Designing an antibody Fv against a Gemella DUF2087 protein

This site on the DUF2087 domain-containing protein from Gemella mixes acidic, basic and nonpolar side chains across helices and loops. A binder must displace water from that surface, and every charged or polar group it buries needs something in return.

Target sequence: MEEIKVKYFKEGKLMTIPKKEKNKISVLQLVLQMLKEKSLEFTEKELNEAIKEIYPDYSLIRRYLVDYKFLERDNYGKMYKIVGEKDE

Starting Fv: VH: QVQLVQSGAEVKKPGSSVKVSCKASGGFGSSDAIHWVRQAPGQGLEWMGIIQPDIGRNYYNQRFKGRVTITADESTSTAYMELSSLRSEDTAVYYCAREKLGGDSKGALDVWGQGTLVTVSS VL: DIVMTQTPLSLSVTPGQPASISCRSSQSLVYTNGKSLLHWYLQKPGQSPQLLIYEASSRASGVPDRFSGSGSGTDFTLKISRVEAEDVGVYYCMQGLRMPYTFGQGTKLEIK

The structures and binding effects described here may be plausible, but all are computed rather than measured. Numbering is sequential along each chain. Binder residues carry VH or VL, and all others belong to the target. Each variant is compared with the parent sequence, meaning the best design so far.

1. This variant combines N to T at VH position 58, T to S at VL position 32 and R to H at VL position 98. In the parent sequence, VH N58 grazes G84 and E85, VL T32 rests against R73, and VL R98 contacts E72 and D74 while hydrogen-bonding to N75. Is predicted affinity enhanced? No, it is comparable, and the parent sequence stays. VL H98 keeps the arginine's partners and hydrogen-bonds to E72, suggesting that it fills a similar role.

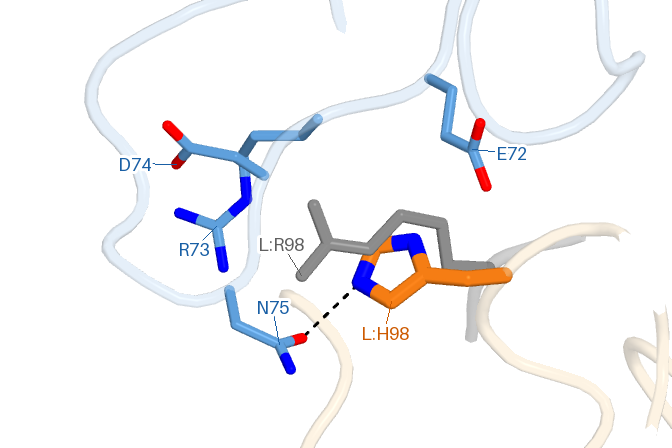
R to H at VL position 98, with the old side chain gray, the new one orange, and target E72, R73, D74 and N75 blue. Throughout, dashed lines are the polar contacts of just the one model drawn; the text follows the consensus of the predictions, so the two can differ.

2. VL V30 only brushes R73. After V to D at this position, does the Fv bind more or less avidly? Apparently neither: predicted binding looks unchanged, and the valine stays. The aspartate finds no lasting partner, so this side chain probably matters little.

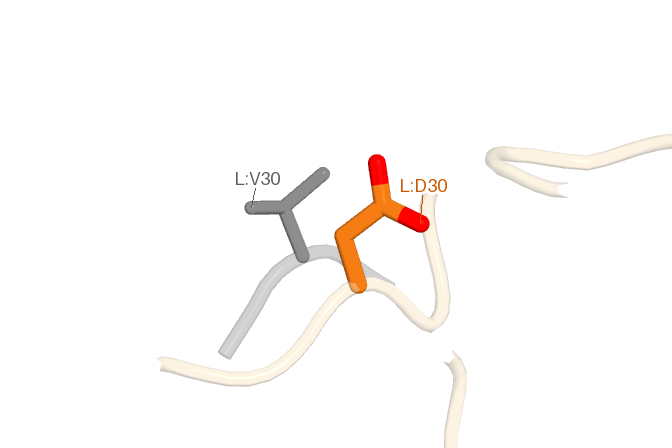
V to D at VL position 30, with no target residue near enough to draw.

3. VH D54 makes slight contact with K22. Does D to L at this position outperform the parent sequence? Yes, it is predicted to bind better and is carried forward. The leucine settles against K22 and I25. An isoleucine and the hydrocarbon stem of a lysine offer a nonpolar surface, which likely suits leucine better than a carboxylate.

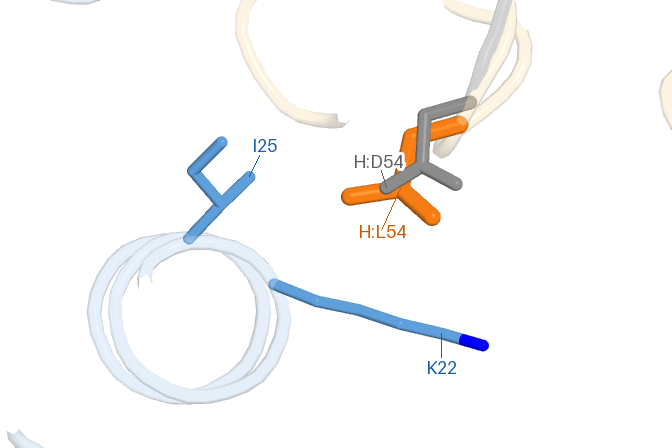
D to L at VH position 54, beside target K22 and I25.

4. VL M99 lies against K69, and its backbone hydrogen-bonds to E72. Does M to R at this position make the Fv stickier? No, it is predicted to be far less sticky, so methionine stays. The arginine keeps the backbone bond and forms salt bridges with E72 and D87. These may not repay the cost of stripping water from a bulky positive group near K69.

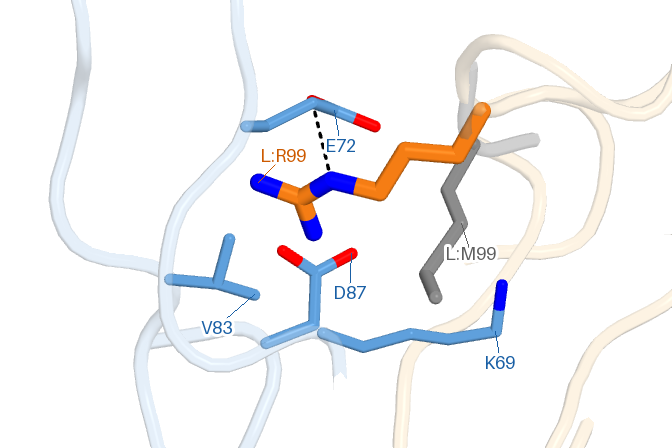
M to R at VL position 99, with target K69, E72, V83 and D87.

5. VH L54 covers K22 and I25, while VH K106 leans on D67. With L to D at VH position 54 and K to V at VH position 106, does binding go down? Yes, predicted binding falls steeply, and neither mutation is kept. VH D54 forms a salt bridge with K22 but gives up I25, and VH V106 has no stable contact, although VH Y59 now meets G84. Either loss could contribute.

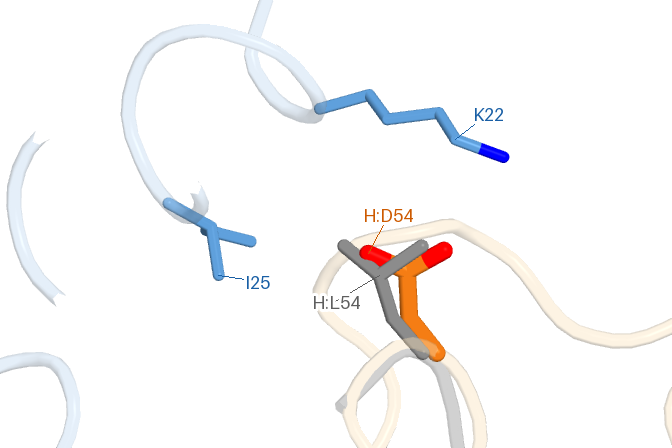
L to D at VH position 54, beside target K22 and I25.

6. VL T32 rests against R73. Is a variant with T to L at this position worse at binding? No, it is predicted to be better and becomes the parent sequence. The leucine reaches R63 and V66 as well as R73. Its larger nonpolar side chain probably fits the patch formed by the valine and the arginine stems.

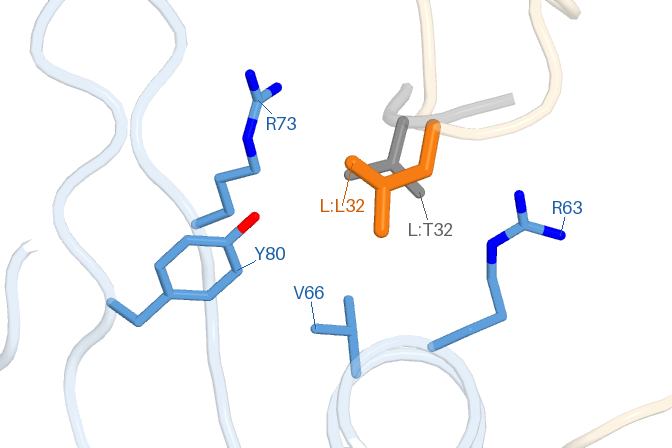
T to L at VL position 32, among target R63, V66, R73 and Y80.

7. Here VH receives G to S at position 29, Q to S at position 52 and K to L at position 106. Beforehand, VH G29 has no lasting contact, VH Q52 hydrogen-bonds to the Y68 backbone, and VH K106 touches D67. Is affinity enhanced? No, predicted affinity is greatly diminished, and the variant is dropped. VH L106 still touches D67, but neither serine engages the target, and VH S31 and VH L54 lose their hold on E21, K22 and I25. The loops may have shifted, though no single mutation can be blamed.

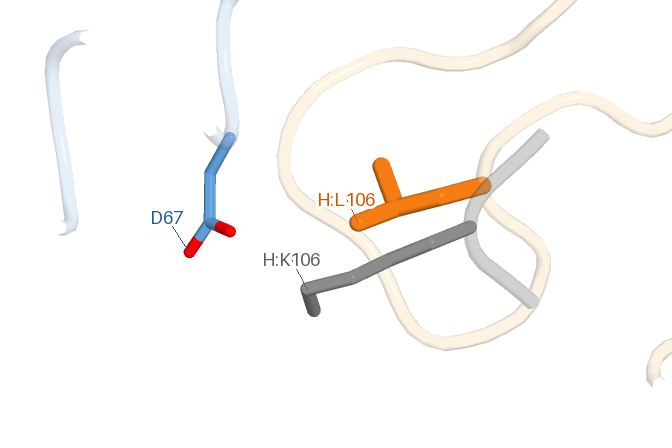
K to L at VH position 106, beside target D67.

8. VH S31 contacts E21, VH N58 skims G84, and VH Y59 sits against V83. After S to I at VH position 31, N to R at VH position 58 and Y to F at VH position 59, does the Fv bind more or less avidly? Less avidly, the prediction suggests, so the parent sequence stands. VH F59 retains V83, but the other new residues find no steady partner. Contacts elsewhere with K22 and Q29 slip, perhaps outweighing new salt bridges to K22 and K69.

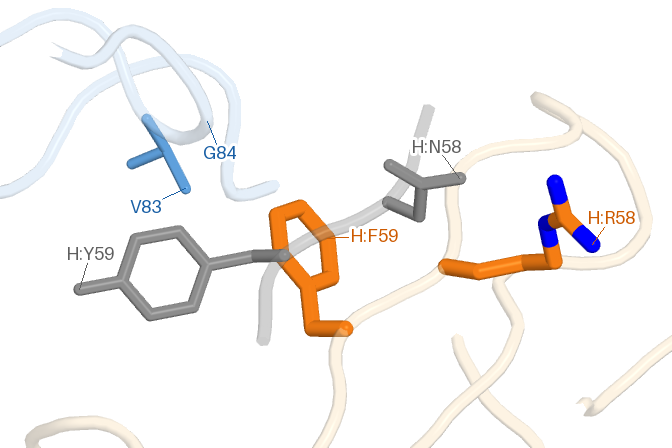
Y to F at VH position 59 and N to R at VH position 58, with target V83 and G84.

9. This variant pairs L to D at VH position 54, which contacts K22 and I25, with Y to W at VH position 59, which contacts V83. Does it outperform the parent sequence? No, it underperforms in predicted binding and is set aside. Both new side chains make only glancing contact. Lost nonpolar packing is the likely cause, consistent with the isolated gain from VH L54 in variant 3.

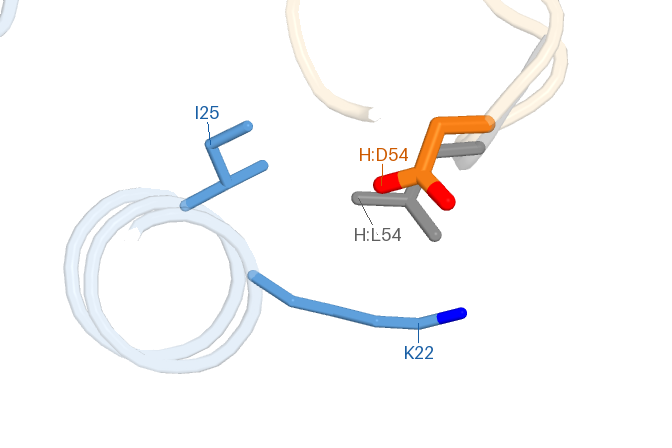
L to D at VH position 54, with target K22 and I25.

10. VH S30 touches K22, VH K106 touches D67, and VL L32 spans R63, V66 and R73. Do S to A at VH position 30, K to L at VH position 106 and L to R at VL position 32 make the Fv stickier? No, it is modelled as far less sticky, and none is kept. The new VH residues retain those partners, but VL R32 merely grazes R73, possibly repelled by the target's arginines. VH I50 and VH E99 also lose K69, and VH Q52 loses Y68. The individual effects cannot be separated.

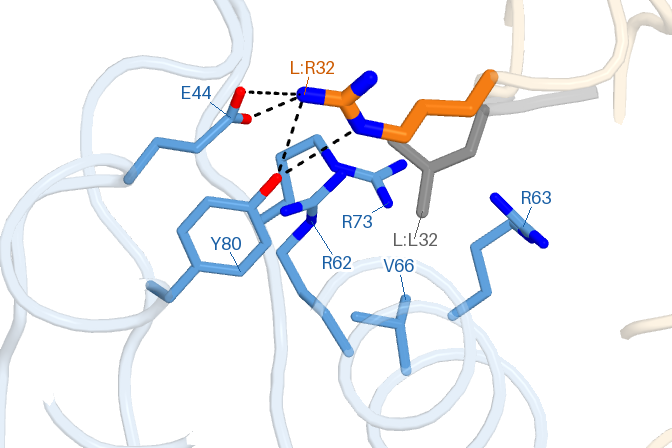
L to R at VL position 32, with target residues including R63, V66 and R73.

11. VH E99 forms a salt bridge with K69. After E to D at this position, does binding go down? Yes, predicted binding drops sharply, so glutamate stays. Aspartate has the same charge but is one carbon shorter, and it scarcely reaches K69. The pairing appears to depend on length.

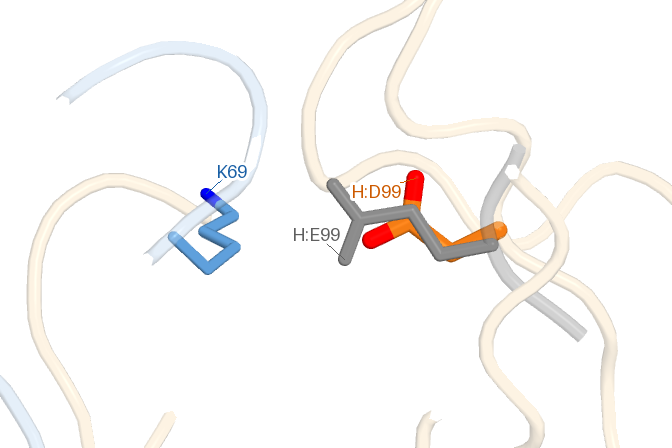
E to D at VH position 99, beside target K69.

12. VL Y101 hydrogen-bonds to K69. Is a variant with Y to L at this position worse at binding? No, the predictions are comparable, and the parent sequence is retained. The leucine makes no lasting contact, and VL M99 also comes away from K69. These contacts with the lysine seem more dispensable than its salt bridge.

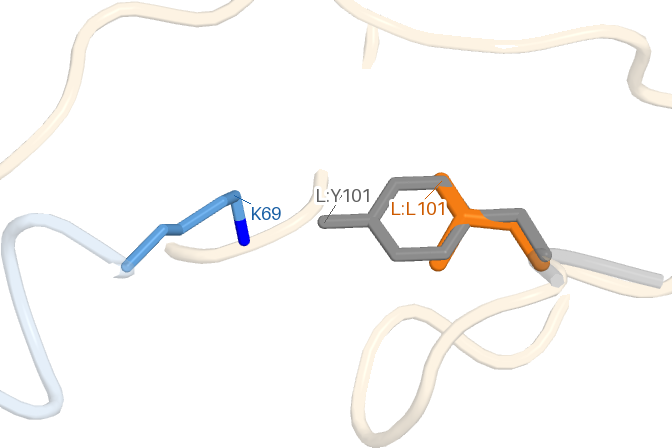
Y to L at VL position 101, beside target K69.

13. VH S31 lies against E21, and VL N33 just brushes R63. Do S to G at VH position 31 and N to D at VL position 33 enhance affinity? Yes, predicted affinity is enhanced, and both are carried forward. The VH G31 backbone hydrogen-bonds to E21, while VL D33 forms a salt bridge with R63. Glycine's flexibility, the new charge pair or both could explain the gain.

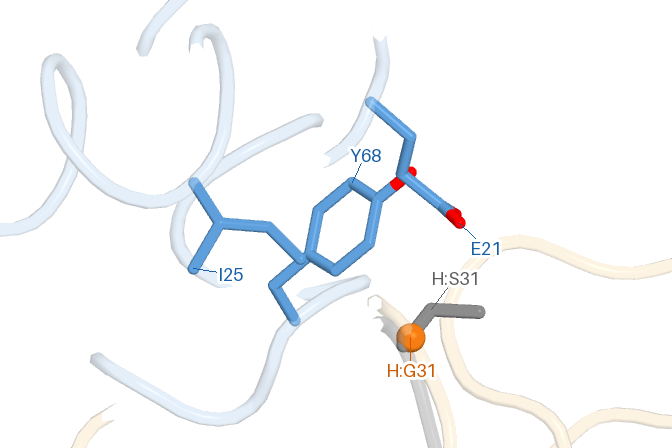
S to G at VH position 31, with target E21, I25 and Y68.

14. VH E99 still pairs with K69. After E to Q at this position, does the Fv bind more or less avidly? Less avidly, by prediction, and glutamate again stays. Glutamine has similar length but no charge, and it makes only slight contact with K69. Together with variant 11, this suggests that both reach and charge matter.

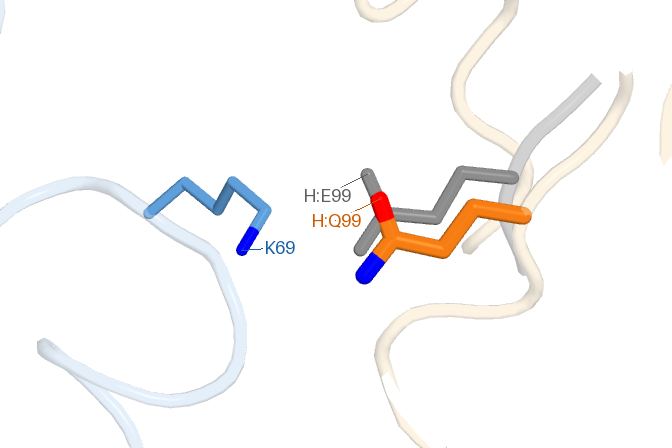
E to Q at VH position 99, beside target K69.

15. This variant combines S to A at VH position 30, N to Y at VH position 58 and R to L at VL position 98. In the parent sequence, VH S30 hydrogen-bonds to E21 and touches K22, VH N58 has no stable partner, and VL R98 contacts E72 and hydrogen-bonds to the R73 backbone. Does the variant outperform it? Yes, predicted binding improves, and all three are kept. VH Y58 lies along E85, K86 and D87, with a backbone-to-backbone hydrogen bond to E85 and a hydrogen bond to D87. VH A30 meets E21 and K22, and VL L98 meets E72 and D74. The tyrosine's broad contact is a plausible contributor, but its effect is not isolated.

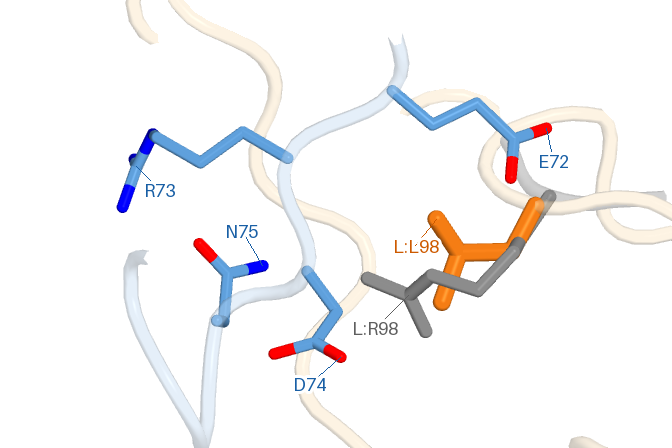
R to L at VL position 98, with target E72, R73, D74 and N75.

Variant 15 is the best design overall and is predicted to bind far better than the start. It carries VH A30, VH G31, VH L54, VH Y58, VL L32, VL D33 and VL L98.

Final Fv: VH: QVQLVQSGAEVKKPGSSVKVSCKASGGFGAGDAIHWVRQAPGQGLEWMGIIQPLIGRYYYNQRFKGRVTITADESTSTAYMELSSLRSEDTAVYYCAREKLGGDSKGALDVWGQGTLVTVSS VL: DIVMTQTPLSLSVTPGQPASISCRSSQSLVYLDGKSLLHWYLQKPGQSPQLLIYEASSRASGVPDRFSGSGSGTDFTLKISRVEAEDVGVYYCMQGLLMPYTFGQGTKLEIK

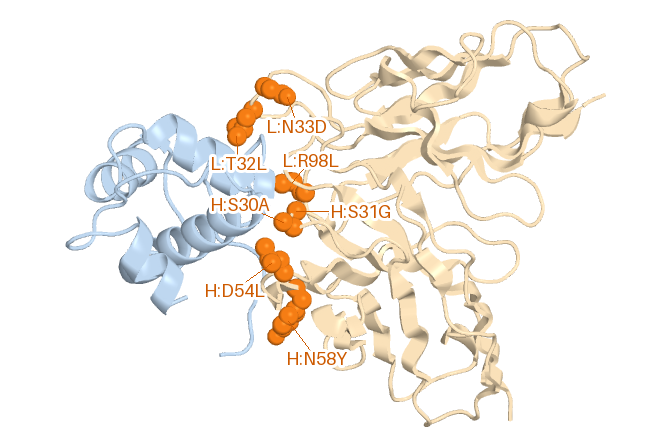
The final complex, with the target pale blue, the binder pale orange and the side chains that differ from the start as orange spheres.

The predictions most clearly favor leucine at VH position 54, against K22 and I25, and at VL position 32, against R63, V66 and R73. Both patches look basic yet appear to reward nonpolar packing. Glutamate is favored at VH position 99, probably to pair with K69, although that salt bridge is not evident in the final model. Further contacts, never tested by mutation, come from VH I55 and VH R57 around F70, VH L101 against Y68 and K69, and VL Y31 at V66 and D67.

With less certainty, because they arrive in groups, the predictions favor small residues at VH positions 30 and 31, tyrosine at VH position 58 and an acid at VL position 33. VL position 98 appears to accept several chemistries.

The predictions argue against aspartate at VH position 54, a shorter or neutral side chain at VH position 99, and arginine at VL position 99 and probably VL position 32. They also suggest caution with nonpolar replacements for VH K106: every variant containing one fares far worse, though always alongside other mutations.